The target, a HEAT repeat domain-containing protein: MVNIGEDRELLKELREITKNKEIWNVVINEVAAKLNENHSDDVKAKVLWLLGEMGLNHPLEVEKYVADIASYLHDDCSKLRERSVNALGRIGRADKHLIVPYLDKIMEMRKNNVEFVFIA

The starting binder, a nanobody (VHH): QVQLQESGGGLVQAGGSLRLSCAASGSTYRFLAMGWYRQAPGKEREFVAGIRISGSTNYADSVKGRFTISRDNDTVYLQMNSLKPEDTAVYYCAAGYRSFDWTASSMAYWGQGTQVTVSS

A model of the two together, with the target as the first chain:
């Protein structure tokens, strides 16, 4: 069962982390851990977005979490699927080798996603 | 190197007040969490109060309503009012980047402690 009060506080903390880019490289592990905890889709969506931004700037530190991020490519929630694709895209811009195992699924989703009306 | 230095401890009569301060040096990053723990002779170290980068606070039940934690950048304060003999302990400042668990093992940095003695 999701703890609504805990998730509200976590969203506030994630917003503060977002504003303080200087700490990103030391908090990536704590942020990524939230994907494997029982949290609402709103929390997971924010975490996925933030990990994408962190990975664009710190790809080596995010590398070990790429599989966790990619597990959301198949999530039942469309918002989480889109956040996963976007995060992997940003990580791939920093280091394309990190997302190679997931490229077929990413390209399929980009073709079928209205935000990515991009035909490869 | 990160160093935490407590100050403000001392001897006070029951019902009195003390204000503890903890200054961090050697860190270029804001901590996600800063807090106070205490250890009385023969007892285990226990959580007293904590504050997160978001401003959210937590207190042990034994101190709620009497103690107030506050933070100014990487200096943390503990205002202790209505002190009781059972508050007698060494008070430790702690800080870290794992802000969602106040167990002592989650805190990366510790001060050397300041003695608080409350006489009856």
């Amino acid at each position: 069962m999701v703890n609504i009060g805990e998730d509200r506080e976590l969203l506030k903390e994630l917003r503060e982390i977002t504003k303080n880019k200087e700490i990103w490289n030391v908090v990536i592990n704590e942020v990524a851990a939230k994907l494997n905890e029982n949290h609402s889709d709103d929390v997971k969506a924010k975490v996925l977005w933030l990990l994408g931004e962190m990975g664009l700037n710190h790809p080596l530190e995010v590398e070990k979490y790429v599989a966790d991020i990619a597990s959301y490519l198949h999530d039942d929630c469309s918002k989480l699927r889109e956040r996963s694709v976007n995060a992997l895209g940003r990580i791939g811009r920093a280091d394309k080798h990190l997302i190679v195992p997931y490229l077929d699924k990413i390209m399929e989703m980009r073709k079928n996603n209205v935000e990515f009306v991009f035909i490869a | 190197q990160v160093q935490l230095q407590e100050s403000g401890g001392g001897l006070v009569q029951a019902g009195g007040s003390l204000r503890l301060s903890c200054a961090a040096s050697g860190s270029t990053y804001r901590f996600l969490a800063m807090g106070w723990y205490r250890q009385a002779p023969g007892k285990e170290r226990e959580f007293v109060a904590g504050i997160r980068i978001s401003g959210s606070t937590n207190y042990a039940d034994s101190v709620k309503g009497r103690f107030t934690i506050s933070r100014d950048n990487d200096t943390v304060y503990l205002q202790m009012n209505s002190l009781k003999p059972e508050d007698t302990a060494v008070y430790y400042c702690a800080a870290g980047y794992r802000s969602f668990d106040w167990t002592a093992s989650s805190m990366a940095y510790w001060g050397q402690g300041t003695q608080v003695t409350v006489s009856s």

The site is a mostly helical stretch of the target between E6 and K34. It mixes glutamates such as E9, E13, E16 and E30 with the hydrophobic L10, L14, I17, I23, V26, V27 and V31, while N20 sits in a loop. Residues are numbered sequentially along each chain, without an antibody numbering scheme.

Every structure and binding effect here is computed, and none is measured in a lab. Each step makes a substitution in the best design so far, the incumbent, and is judged against it. The first incumbent is the starting nanobody, which cannot be placed on the target with confidence.

## Step 1: Y97→R

Q: What happens when Y97→R puts a positive charge in the binder's CDR3?

A: The predicted effect is negative, so Y97 stays. Arginine might seem a natural match for an acidic site, but neither version has a reliable pose, leaving no contacts to explain the result.

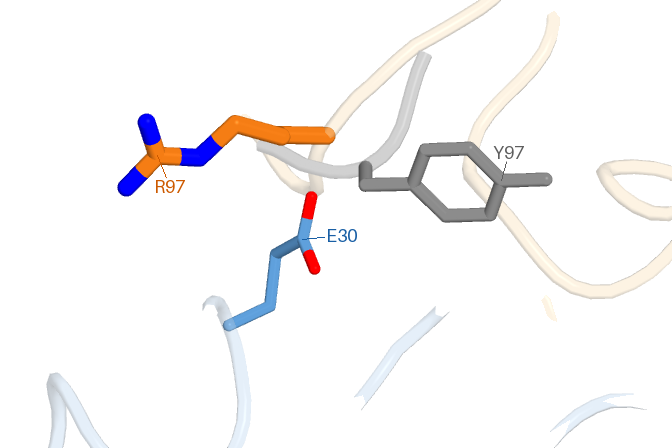
Y97→R near target E30, with the old binder laid onto the new pose, the old side chain in gray, the new one in orange and the target in blue. The close-ups each come from a single predicted structure, whose polar contacts are dashed; some don't hold up in repeat predictions, and the text doesn't count them.

## Step 2: L32→F

Q: How does the binder respond to an aromatic ring in CDR1, through L32→F?

A: The substitution has a negative predicted effect and is dropped. The binder's placement is uncertain with either residue, so the cause is unclear.

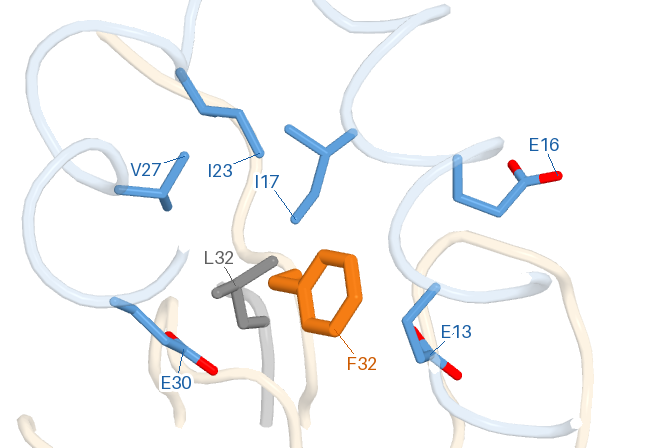
L32→F among target residues including I17, I23 and V27.

## Step 3: R30→V

Q: What does R30→V, trading a long charged side chain in CDR1 for a short nonpolar one, do?

A: Its predicted effect is positive, and this design becomes the incumbent. The nanobody now takes a well-defined pose, with its V30 resting against target N20 and I23. A compact hydrophobic group plausibly suits the surface of I23 better than a flexible arginine does.

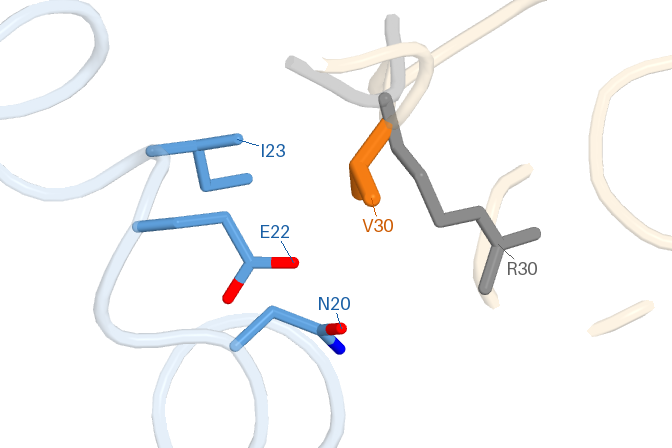
R30→V beside target N20, E22 and I23.

## Step 4: I53→N

Q: What if I53→N makes this CDR2 position polar?

A: The predicted effect is strongly negative, and I53 is kept. In the incumbent it lies against target E13 and E16, whereas the variant has no dependable pose. Glutamates have hydrocarbon stems beneath their charged tips, and isoleucine may fit those stems in a way asparagine cannot.

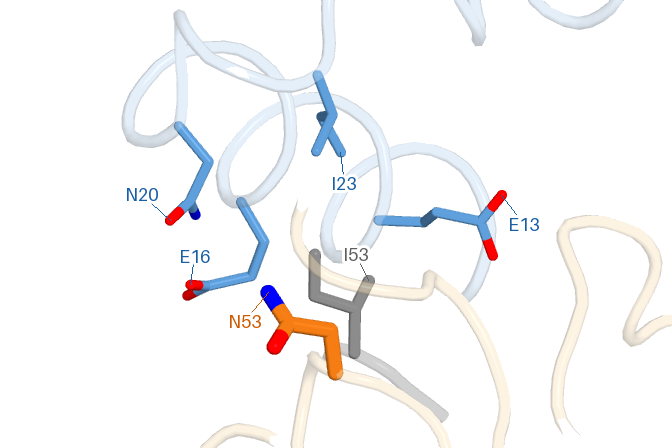
I53→N laid onto the earlier design's pose, with target E13, E16, N20 and I23.

## Step 5: R52→H

Q: How does the shorter side chain of R52→H fare in CDR2?

A: It comes out negative in the prediction, so arginine remains. Binder R52 lies along target E9 and forms a salt bridge with it. Histidine instead touches and hydrogen-bonds to target E13. Elsewhere, binder V30 loses target I23 and binder L32 loses target V27. The mostly neutral histidine probably pays for both the missing charge pair and the looser CDR1 packing.

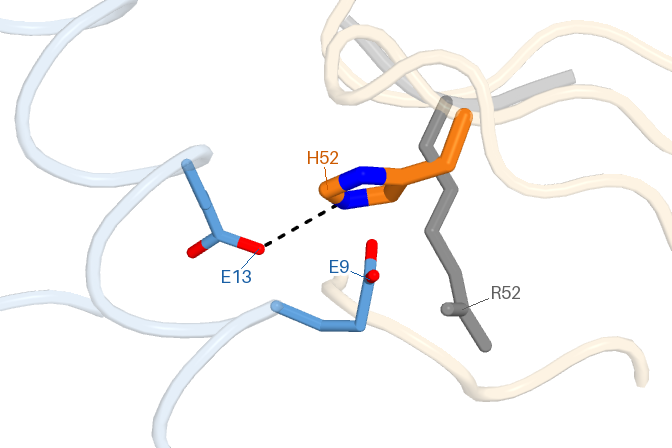
R52→H with target E9 and E13.

## Step 6: L32→I

Q: What comes of L32→I, which swaps a CDR1 leucine for its isomer?

A: A negative predicted effect leaves the incumbent in place. Both side chains meet target I17 and V27, but in the variant binder V30 no longer sits against target I23. Branching closer to the backbone may shift the loop enough to disturb that nearby contact.

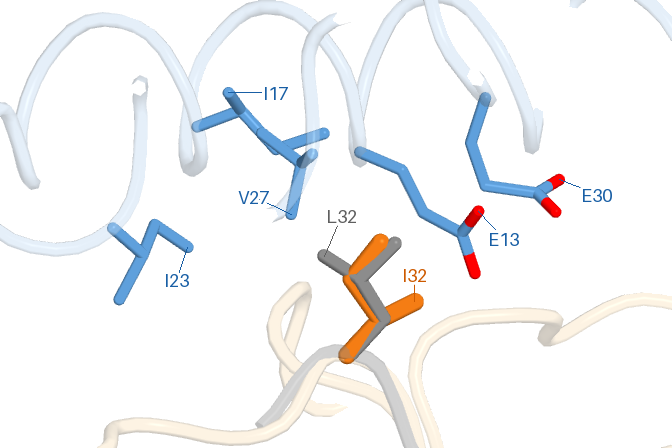
L32→I shown with target residues including I17, I23 and V27.

## Step 7: S54→D

Q: How does S54→D, adding a carboxylate to CDR2, change things?

A: The computed effect is large and negative, and serine stays. Binder S54 hydrogen-bonds to target E9 and touches target K12. With aspartate, the nanobody can no longer be placed reliably. Repulsion from the target's E9, E13 and E16 likely outweighs any attraction to its K12.

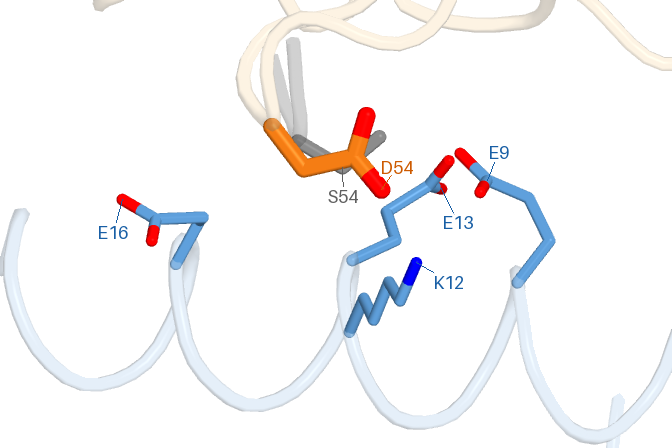
S54→D laid onto the earlier design's pose, near target E9, K12, E13 and E16.

## Step 8: Y97→H

Q: What follows when Y97→H exchanges one ring for another in CDR3?

A: The predicted effect is about neutral, and the incumbent keeps Y97. Tyrosine covers target V26 and V27, and histidine contacts both of these plus I23. Either ring seems able to serve this hydrophobic patch, and the added contact brings no clear benefit.

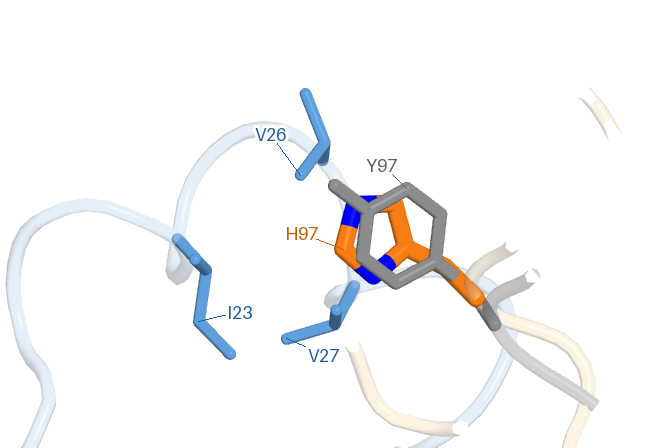
Y97→H next to target I23, V26 and V27.

## Step 9: I53→L

Q: What about I53→L, which keeps this CDR2 residue's size and hydrophobicity?

A: The effect is sharply negative in the prediction, so I53 stays. Isoleucine's fit against target E13 and E16 gives way to an uncertain pose. Since leucine and asparagine both fare badly, the position appears to depend on isoleucine's particular branched shape, beyond simply being nonpolar.

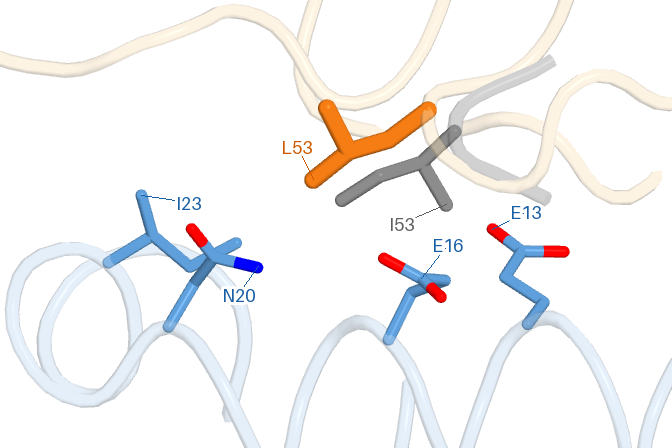
I53→L with target E13, E16, N20 and I23.

## Step 10: R98→K

Q: What does exchanging one positive residue for another, R98→K, do in CDR3?

A: The predicted effect is positive, and K98 joins V30 in the incumbent. Arginine only grazes target E30, while lysine forms a salt bridge with it. Neighbouring binder S99 also gains a backbone hydrogen bond to E30. The shorter lysine probably puts its charge at a more suitable distance and lets the loop settle.

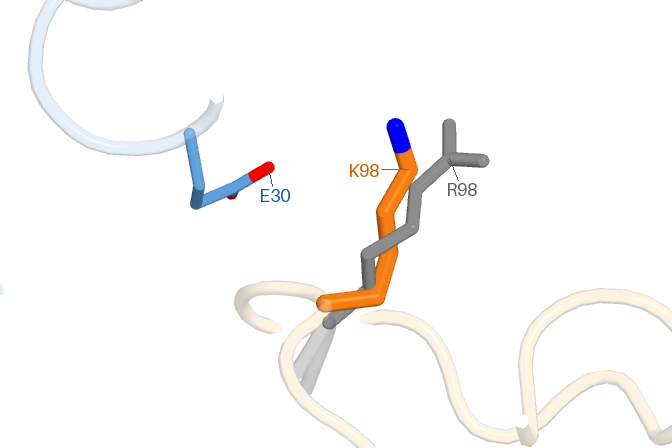
R98→K beside target E30.

## Step 11: F100→G

Q: What happens when F100→G removes a CDR3 side chain altogether?

A: The modelled effect is roughly neutral, and F100 is retained. Phenylalanine lies against target E6, E9 and L10, whereas glycine merely brushes target E30. Binder L32 also loses contact with target E13, and two salt bridges go: binder R52 to target E13, its partner in this incumbent, and binder K98 to target E30. The contacts do not explain why these losses cost so little.

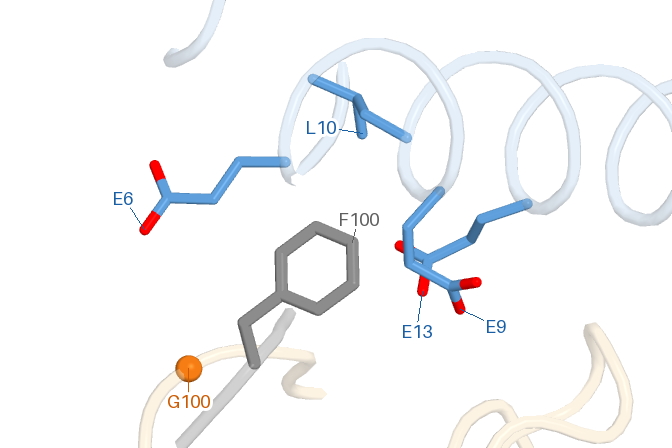
F100→G with target E6, E9, L10 and E13.

## Step 12: S99→F

Q: How does S99→F, from small and polar to large and aromatic, play out in CDR3?

A: The predicted effect is strongly positive, and F99 is carried forward with V30 and K98. Serine hydrogen-bonds to target E13 and E30. Phenylalanine gives up those bonds and nestles among target L10, E13, I17, E30, V31 and K34. Around it, binder R52 and F100 gain packing against target E13, and binder K98 against target E30, though binder L32 loses its contact with E13. The likely reason for the gain is that the ring fills a hydrophobic groove that serine leaves mostly empty.

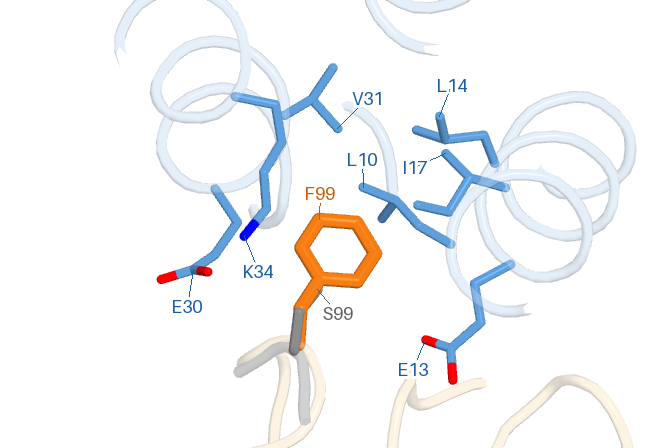
S99→F among target L10, E13, L14, I17, E30, V31 and K34.

## Step 13: T28→L

Q: What does T28→L, a more hydrophobic choice in CDR1, bring?

A: Its predicted effect is essentially neutral, so T28 remains. Both residues make only glancing contact with target E22 and I23. The position seems too peripheral for extra hydrophobic surface to count.

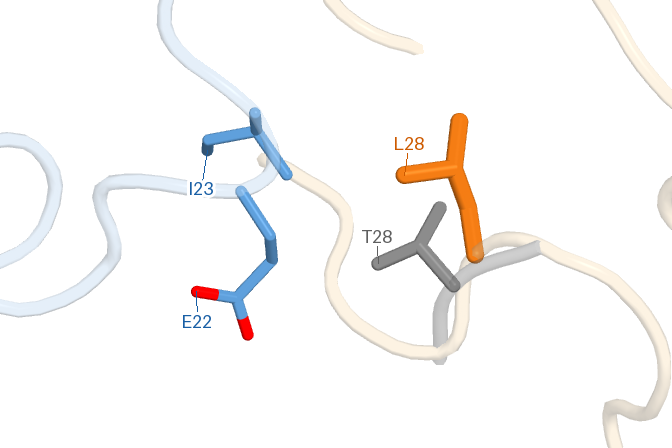
T28→L near target E22 and I23.

## Step 14: K98→S

Q: What if K98→S makes this CDR3 residue small and uncharged?

A: The prediction is for a negative effect, and lysine stays. Binder K98 both leans on target E30 and pairs with its charge, while serine hardly reaches it. Together with the earlier arginine, this suggests that the position needs a positive charge delivered with suitable geometry.

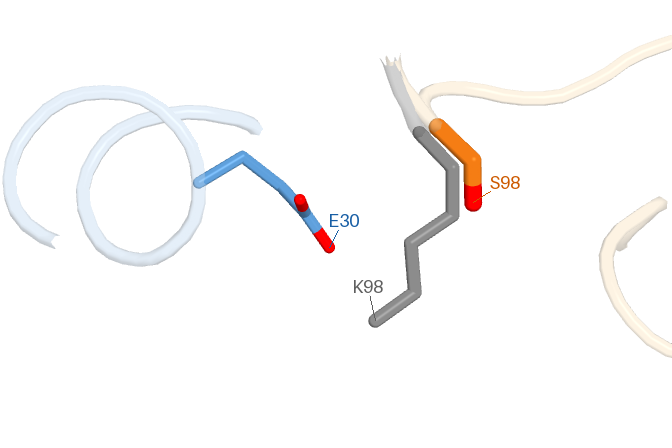
K98→S with target E30.

## Step 15: L32→W

Q: How does CDR1 take the largest side chain, through L32→W?

A: The predicted effect is heavily negative, and L32 is kept. Leucine fits against target I17 and V27, but the tryptophan variant has no trustworthy pose. Its bulk may crowd the interface. Phenylalanine and isoleucine also trail leucine in earlier designs, so both size and shape seem to matter.

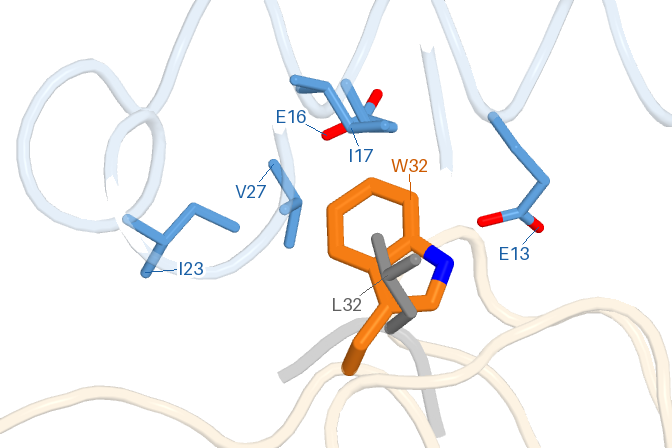
L32→W among target E13, E16, I17, I23 and V27.

## Step 16: F100→L

Q: What results from F100→L, replacing a CDR3 ring with an aliphatic side chain?

A: The computed effect is close to neutral, and the incumbent stands. Leucine keeps phenylalanine's contacts with target E9, L10 and E13 and adds E6, while binder F99 picks up target L14. With glycine also tolerated earlier, this side chain appears to contribute little despite touching the target.

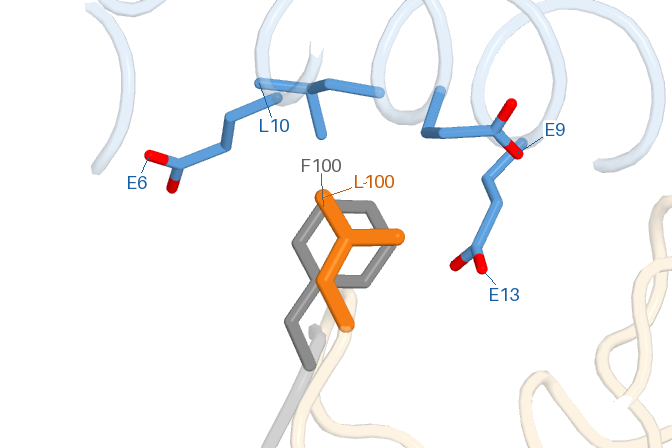
F100→L beside target E6, E9, L10 and E13.

## The resulting design

The best design overall carries R30→V + R98→K + S99→F. It has a confidently modelled interface, and the predicted effect relative to the start is strongly positive.

Its sequence: QVQLQESGGGLVQAGGSLRLSCAASGSTYVFLAMGWYRQAPGKEREFVAGIRISGSTNYADSVKGRFTISRDNDTVYLQMNSLKPEDTAVYYCAAGYKFFDWTASSMAYWGQGTQVTVSS

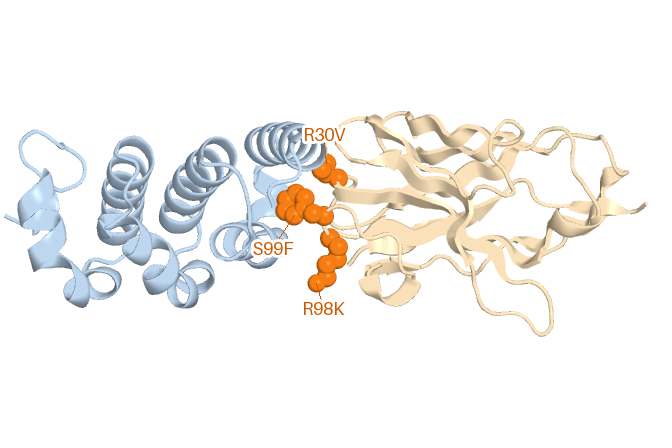
The whole final complex, with the target in pale blue, the binder in pale orange and the side chains of R30→V + R98→K + S99→F as orange spheres.

## What this target wants

The predictions favor a hydrophobic centre bordered by partners for the target's glutamates. At the centre, binder F99 supplies a large ring among target L10, I17 and V31, and binder L32 fits against target I17 and V27. Beside them, a compact nonpolar V30 on the binder meets target N20, E22 and I23. A ring at binder position 97, tyrosine or histidine, covers target V26 and V27.

For the acidic border, the predictions favor lysine at binder position 98 to pair with target E30, and arginine at 52, which ends up paired with target E13. The binder's small S54 and S56 hydrogen-bond to target E9, although S56 is never varied. Binder I53 provides a closely shaped nonpolar surface for target E13 and E16.

The changes to avoid in the binder are a negative charge at 54, loss of the positive charge at 52 or 98, and aromatic bulk at 32. Even swapping leucine and isoleucine is predicted to be costly at 32, and far more so at 53. Positions 28 and 100 tolerate the substitutions tried, but show no predicted gain from them.